# Tuning a nanobody against a DUF2922 protein

The starting design was a 120-residue nanobody, modelled against a DUF2922 domain-containing protein from Thermosyntropha, with its CDR3 loop lying along one of the target's strands.

Target sequence: MAIERTLVMEFKTEGDKTQRIRVSGAREDLEAAEVNAVMNSIVSKNIFLTSSGDITAKASAYIIAREITEIPLS

Starting nanobody: QVQLQESGGGLVQPGGSLRLSCAASGLSVSDASASWYRQAPGKERELVATTRSRSDGAQYADSVKGRFTISRDNAKNTVSLQMNSLKPEDTAVYYCNLLDEEDGVGDMYWGQGTQVTVSS

Computed backbone of the complex, before any changes:
Amino acid sequence: MAIERTLVMEFKTEGDKTQRIRVSGAREDLEAAEVNAVMNSIVSKNIFLTSSGDITAKASAYIIAREITEIPLS
Amino acid sequence: QVQLQESGGGLVQPGGSLRLSCAASGLSVSDASASWYRQAPGKERELVATTRSRSDGAQYADSVKGRFTISRDNAKNTVSLQMNSLKPEDTAVYYCNLLDEEDGVGDMYWGQGTQVTVSS
């Protein structure tokens, strides 16, 4: 794969602060339903104690796609 | 680079037991929140068990409480899931998940999955 894809999930935490969680190597065919299911589990199970408190809601999710084209050196 | 490798899956009869293991490299399991997820054909991936970073506590899906136990071995840098009293409905691909979080930013890592099949 010539393109590196990182999934970024953002959540609200206690006190209306934000927690960002990144997943490297995201699949090109990753579907919204898959992302929502994971985010819902994180919120409903309150499974992470973050530096900003408990995660309370989903805020956003997006893919950062990065392409690296090497320039030959001689 | 962080890599997770699950092992211990297989075919087992109902009532049997399996122990899944997740070996981590590039990241200390003691510093991460660890979880096991599973995904059956045609279903969404669901959380099975989780333990938080620097915590003794564990949480489990209602469907596995009393039967599954998540644990970590800091010396071997592994996370395990002991699965007892297995049922056909436990059949799924099981994925190891680690979250390394600090200061409002975390990196989450997934293994490739190990198949568990419970069938007579």

Residues are numbered sequentially along each chain, without an antibody numbering scheme. In the binder's CDR3, G104, G106 and M108 formed backbone hydrogen bonds with target R20 and R22, much as neighbouring strands do in a sheet, while binder D107 made a salt bridge to target R22. Binder S33, T50, R52 and L99 gathered around the target's hydrophobic I47 and F48, and the framework rested against a target helix.

All structures and effects on binding here are a prediction model's estimates, not measurements. Each trial made replacements in the baseline, the best nanobody up to that point. Residues belong to the binder unless labelled as the target's.

## Trial 1: S35→N + G104→V + V105→P

S35→N + G104→V + V105→P was predicted to bind far worse than the starting design. G104 had paired with the backbone of target R20, but the variant could not be placed reliably. Branched valine followed by rigid proline may have kept the loop from adopting that shape.

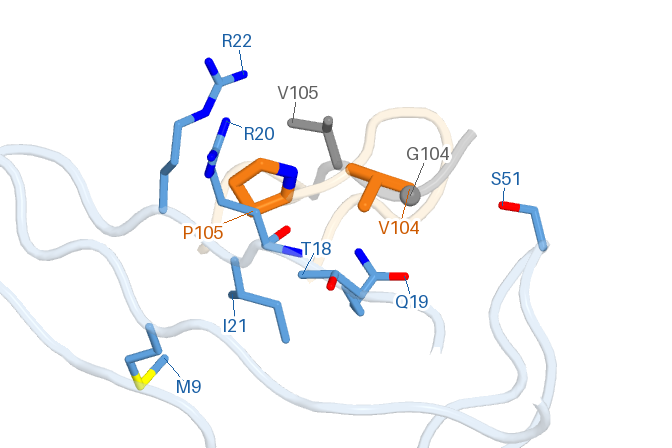
G104→V + V105→P, overlaid on the earlier pose near target Q19, R20 and R22, with old side chains gray, new ones orange and target residues blue. Here and below, any dashes link polar atoms that lie close in one sampled model; the text follows the consensus of the predictions, so the two can differ.

## Trial 2: E101→Y + G106→Q + M108→L

E101→Y + G106→Q + M108→L scored far below the baseline, with no dependable pose. G106 and M108 had both bonded to the target strand, and M108 had nestled against target I21, V23 and F48. Replacing both could have disturbed the pairing and its hydrophobic support.

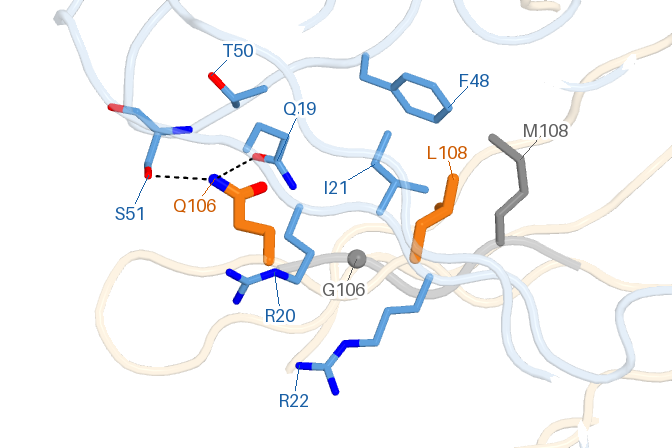
M108→L + G106→Q beside target R20, I21, R22 and F48.

## Trial 3: S35→Y + R52→Y + G106→V

The predicted effect of S35→Y + R52→Y + G106→V was negative, and the binding geometry became uncertain. R52 had hydrogen-bonded to the backbone of target N46 and I47. Stiff aromatic rings may have fitted that loop poorly, or valine may have crowded the strand pairing.

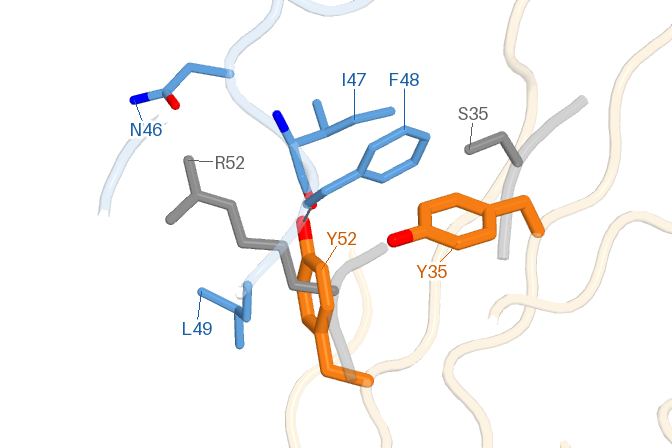
R52→Y + S35→Y near target N46, I47, F48 and L49.

## Trial 4: G106→E + D107→Y

G106→E + D107→Y was predicted to bind more weakly. It removed the aspartate that had paired with target R22 and added a side chain where glycine had lain against the strand. No trustworthy pose emerged to show which mattered more.

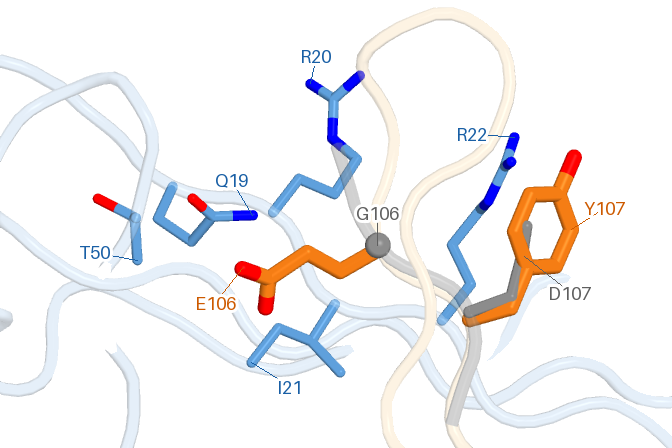
G106→E + D107→Y, overlaid on the earlier pose beside target R20, I21 and R22.

## Trial 5: S33→D + R52→K + E101→D

S33→D + R52→K + E101→D scored below the baseline and gave no clear binding mode. Preserving charge need not preserve geometry: lysine lacks the flat, hydrogen-bonding head that R52 had presented to the target loop, and aspartate may have fallen short of E101's partners, target Q19 and T50.

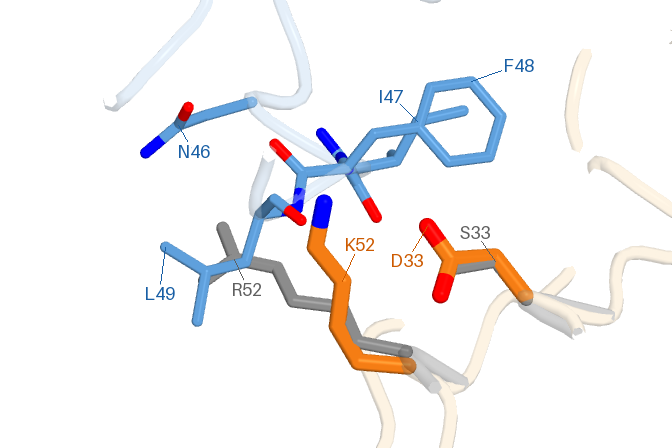
R52→K + S33→D, overlaid on the earlier pose near target N46, I47 and F48.

## Trial 6: T50→I + G104→E

T50→I + G104→E left predicted binding about unchanged, so the starting design remained the baseline. The more hydrophobic I50 reached target F48 as well as I47. E104 kept its backbone bond to target R20 but lost those to target Q19 and S51. Gains and losses may have cancelled.

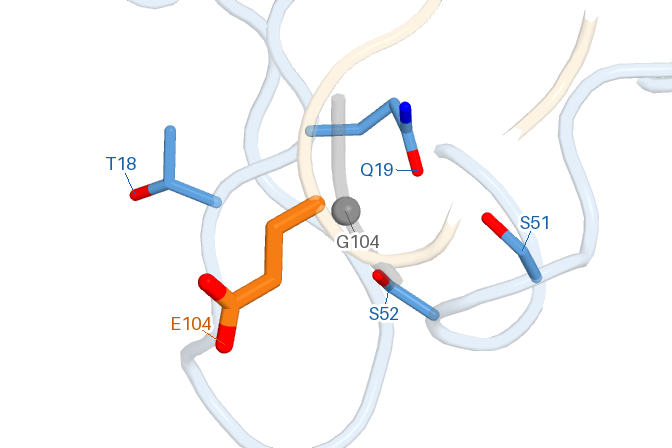
G104→E beside target T18, Q19, S51 and S52.

## Trial 7: A32→V + E101→Q

A32→V + E101→Q was predicted to bind more tightly and became the baseline. Where E101 had touched target Q19 and T50, Q101 lay against target F48 and hydrogen-bonded to the backbone of target L49. A neutral amide plausibly suits this spot: it can donate a hydrogen bond and is easier to bury than a carboxylate. D103 also gained a bond to target S51. Position 32 made no consistent contact before or after, though valine may have helped indirectly.

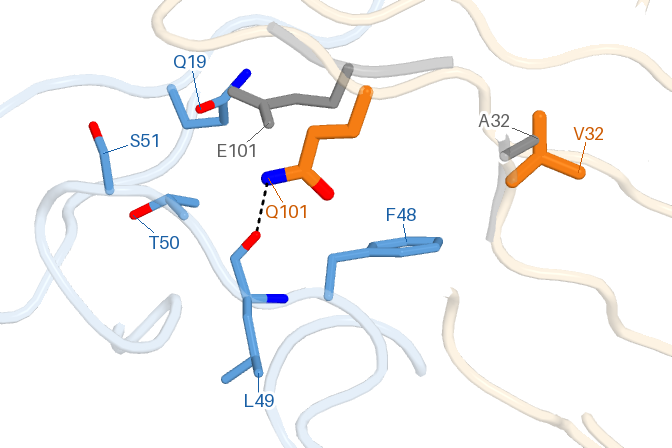
E101→Q + A32→V with target Q19, F48, L49 and T50.

## Trial 8: S33→D + R52→M

S33→D + R52→M scored about level with the baseline and was not kept. D33 met target F48, which serine had only grazed. M52 stayed against target I47 but gave up arginine's bond to the backbone of target N46, suggesting that this bond was dispensable here.

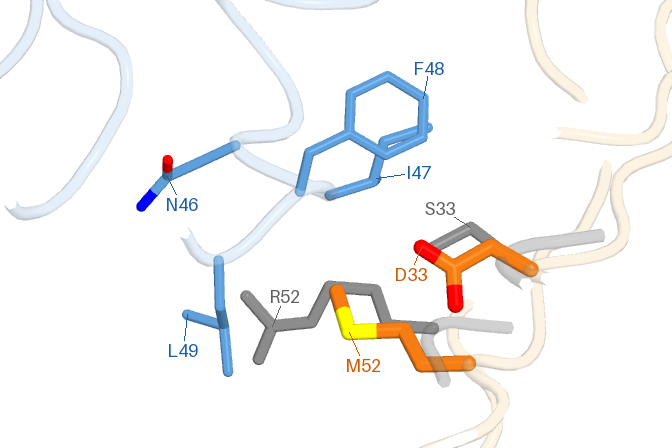
R52→M + S33→D near target N46, I47 and F48.

## Trial 9: S33→H + L99→I

S33→H + L99→I was predicted to stabilize the complex, and both replacements were carried forward. H33 settled against target F48, its ring offering more surface than serine. I99 kept leucine's contact with target F48 but not with target I21. Elsewhere, Y60's backbone bonded to target K45, and Q101 switched its hydrogen bond from target L49 to Q19. The pair may together have improved the fit around the target's phenyl ring.

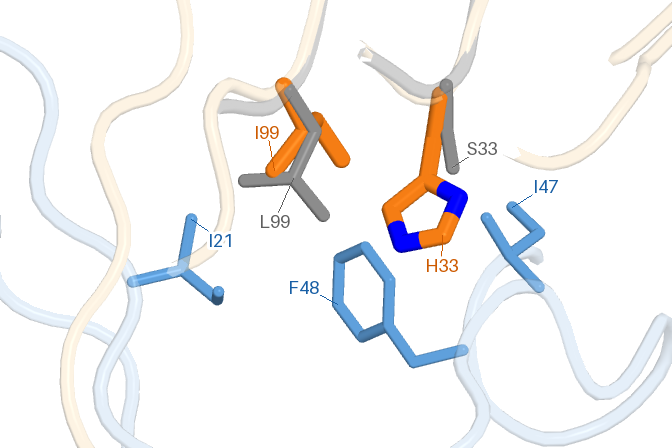
L99→I + S33→H around target I21, I47 and F48.

## Trial 10: S35→L + R52→Q + D107→F

S35→L + R52→Q + D107→F scored above the baseline and took its place. L35 pressed against target I47, which serine had hardly reached, while Q52 retained both packing and a backbone hydrogen bond there. F107 traded the salt bridge for packing against target R22, whose flat guanidinium group can suit an aromatic ring. Toward the helix, Y37 gained a bond to target S41, and Q59 leaned on target K45. Broader packing probably helped, though no single replacement can take the credit.

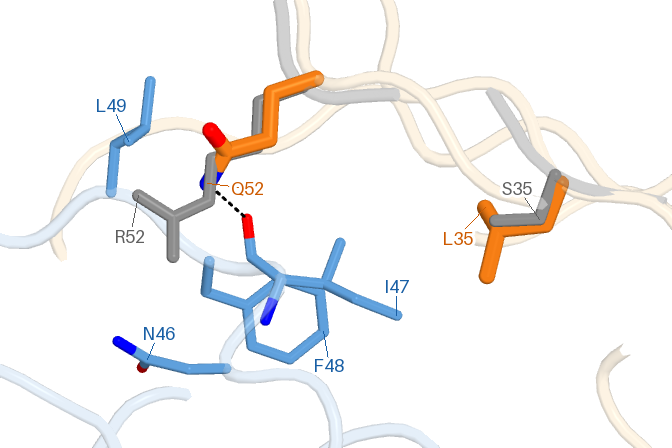
R52→Q + S35→L beside target N46, I47 and F48.

## Trial 11: G104→E + F107→L

G104→E + F107→L was predicted to bind far more weakly. E104 preserved the backbone bonds to target Q19 and R20, and L107 still touched target R22, so local contacts do not explain the drop. Farther away, Q59 and Y60 lost their hold on target K45.

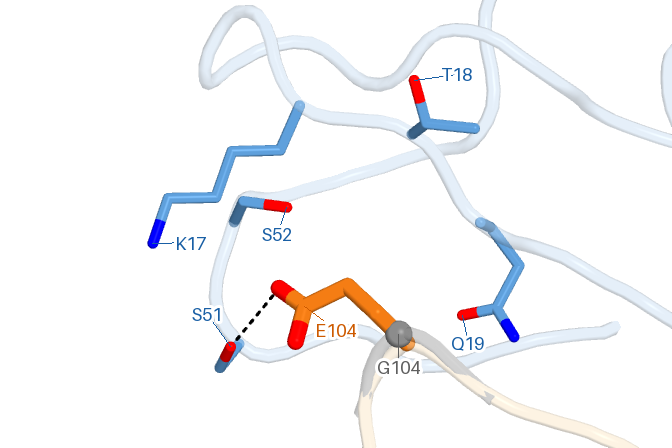
G104→E near target K17, T18, Q19 and S51.

## Trial 12: H33→W + G104→H + V105→A

For H33→W + G104→H + V105→A, the predicted effect was strongly negative, and the pose was unresolved. H33 had fitted against target I47, F48 and L49, where tryptophan might be too large. The other replacements could have disrupted the loop's backbone bonds to target Q19.

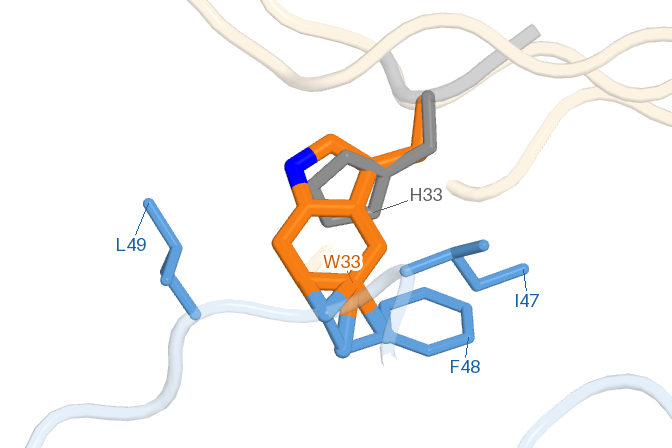
H33→W beside target I47, F48 and L49.

## Trial 13: H33→V + T50→S + D103→A

H33→V + T50→S + D103→A scored far below the baseline. V33 only brushed target I47, giving up histidine's broad contact, and A103 lost aspartate's hydrogen bonds to target S51. Position 50 was marginal either way, so the other two replacements seem likelier causes.

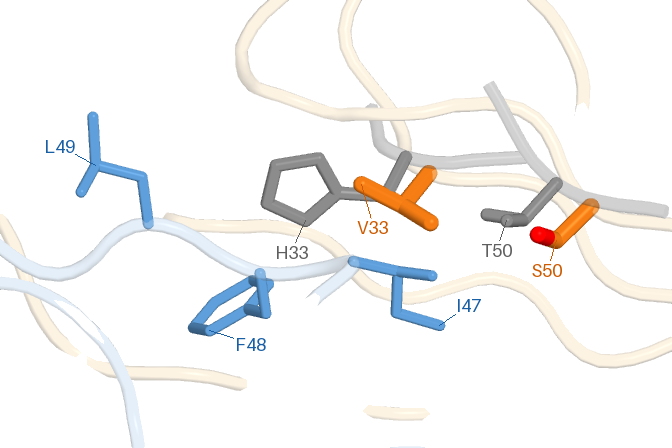
H33→V + T50→S near target I47, F48 and L49.

## Trial 14: I99→T + G106→H + M108→L

I99→T + G106→H + M108→L was predicted to destabilize the complex greatly, leaving no reliable pose. I99 had covered target I21 and F48, and M108 had reached target M9, I21, V23 and V38. Polar threonine and shorter leucine may have covered that patch poorly, while histidine could have strained the strand pairing.

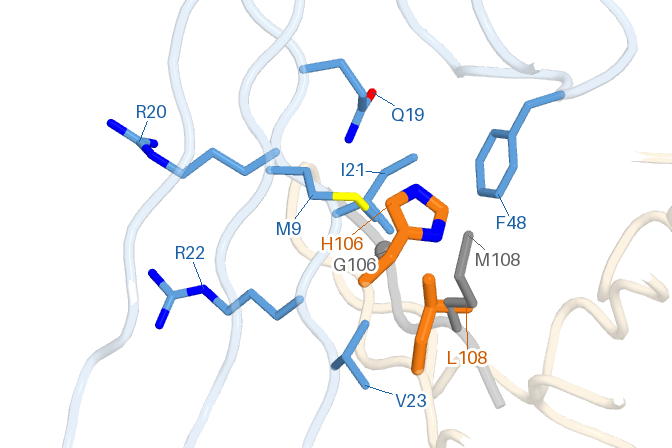
M108→L + G106→H with target M9, I21, R22 and V23.

## Trial 15: S53→A + I99→L

S53→A + I99→L was predicted to bind much worse. A53 lost only a glancing contact with target L49, and leucine touched target I21 and F48 just as isoleucine had, which leaves the size of the drop unexplained. Lost contacts from H33 to target I47 and from E44 to target A37 suggest that the nanobody shifted.

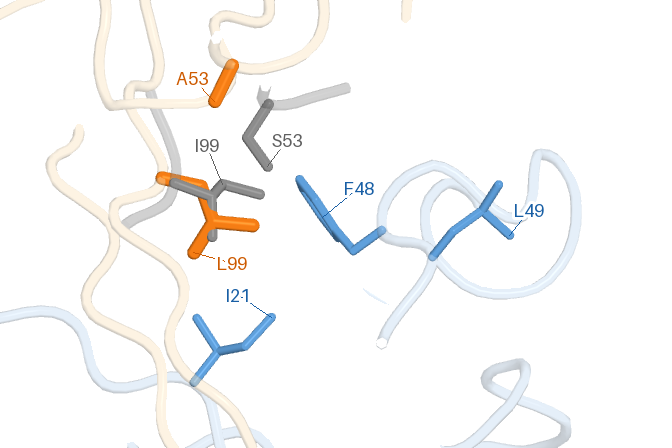
I99→L + S53→A near target I21, F48 and L49.

## Trial 16: Q52→R + D103→R + F107→D

Q52→R + D103→R + F107→D had a strongly negative predicted effect. R52 regained its bond to the backbone of target N46, and D107 its salt bridge to target R22. However, R103 lost aspartate's bonds to target S51, and Q59 let go of target K45. The restored interactions apparently could not compensate.

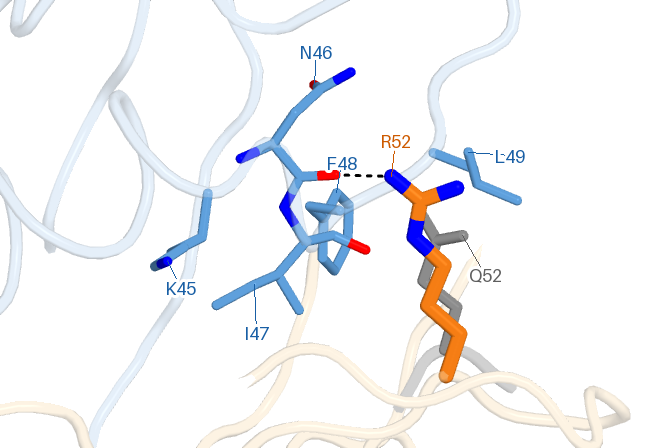
Q52→R beside target K45, N46, I47 and L49.

## Trial 17: V105→S + G106→L + F107→N

With V105→S + G106→L + F107→N, the design scored far below the baseline. L106 gained packing against target Q19, I21 and F48 but lost glycine's backbone bond to target R20. S105 disengaged from target Q19, and N107 scarcely reached target R22. The added bulk may have pried the loop partly off the strand.

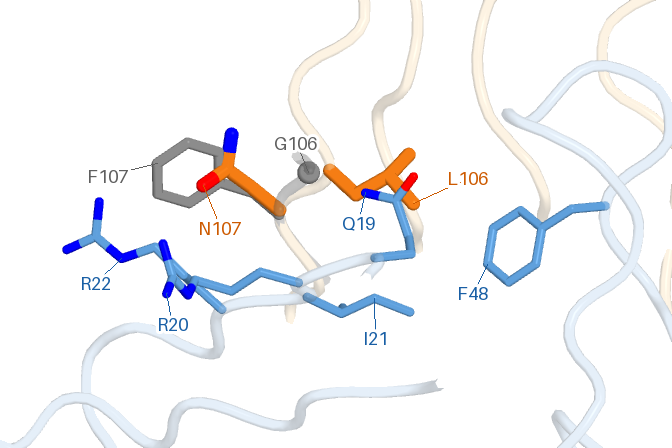
G106→L + F107→N with target Q19, R20, I21 and R22.

## Trial 18: I99→Q + V105→L

I99→Q + V105→L was predicted to bind far more weakly, and its placement was uncertain. V105 had bonded to target Q19 through its backbone, which leucine could in principle do too. A polar amide facing target I21 and F48 seems the likelier problem.

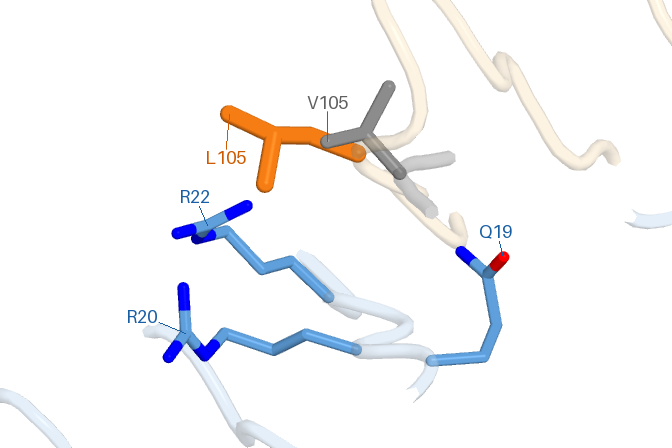
V105→L beside target Q19, R20 and R22.

## Trial 19: T50→L + G104→S + G106→H

T50→L + G104→S + G106→H was predicted to destabilize the complex severely. L50 reached target K45 and I47, and H106 engaged target Q19 and I21. Yet both former glycine positions lost their backbone bonds to target R20, suggesting that new side-chain contacts were a poor substitute for strand pairing.

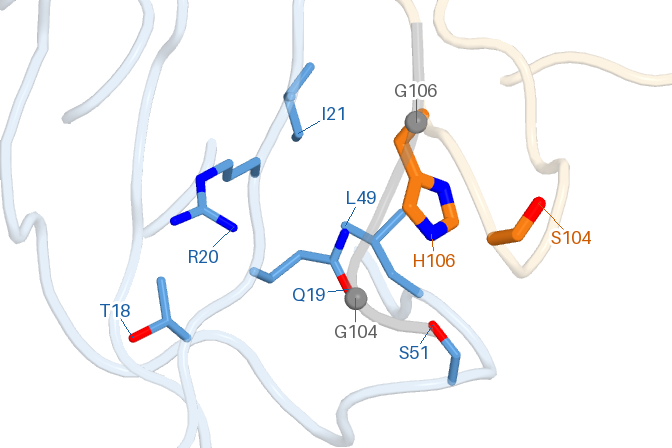
G106→H + G104→S near target Q19, R20, I21 and S51.

## The final design

The best design came from trial 10 and scored far above the start, with a confidently predicted interface. It carried A32→V + S33→H + S35→L + R52→Q + L99→I + E101→Q + D107→F.

Final nanobody: QVQLQESGGGLVQPGGSLRLSCAASGLSVSDVHALWYRQAPGKERELVATTQSRSDGAQYADSVKGRFTISRDNAKNTVSLQMNSLKPEDTAVYYCNLIDQEDGVGFMYWGQGTQVTVSS

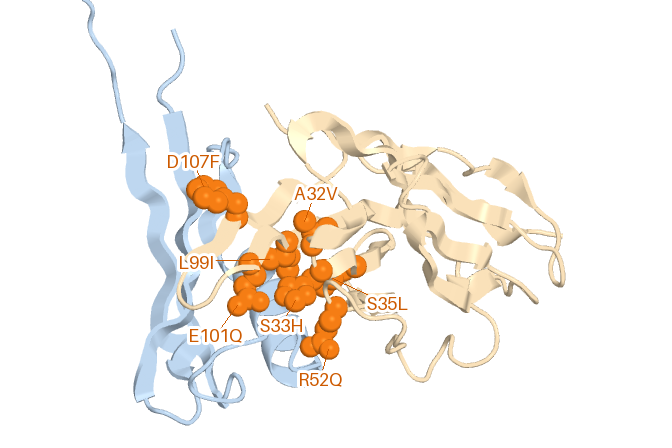
The whole final complex, with the target pale blue, the binder pale orange and side chains that differ from the start as orange spheres.

## What this target wants from a binder

Because replacements always came in groups, preferences at single positions are inferences. The predictions favored a CDR3 backbone paired with target R20 and R22, with glycine at 104 and 106, an aromatic ring at 107, and flexible methionine at 108 reaching into the hydrophobic patch beside the strand.

Around target I47 and F48, they favored snug, medium-sized side chains: histidine at 33, leucine at 35 and isoleucine at 99. Neutral glutamines at 52 and 101 combined packing with hydrogen bonds to the target's backbone, and D103 bonded to target S51. Y37, Q59 and Y60 held the target helix at S41 and K45.

The predictions argued most consistently against replacing G106: every variant that did so scored below its baseline, even when it gained contacts. G104 was also risky, although glutamate was tolerated alongside T50→I. Polar residues at 99, loss of D103 and changes that loosened the hold on target K45 all accompanied much weaker predicted binding.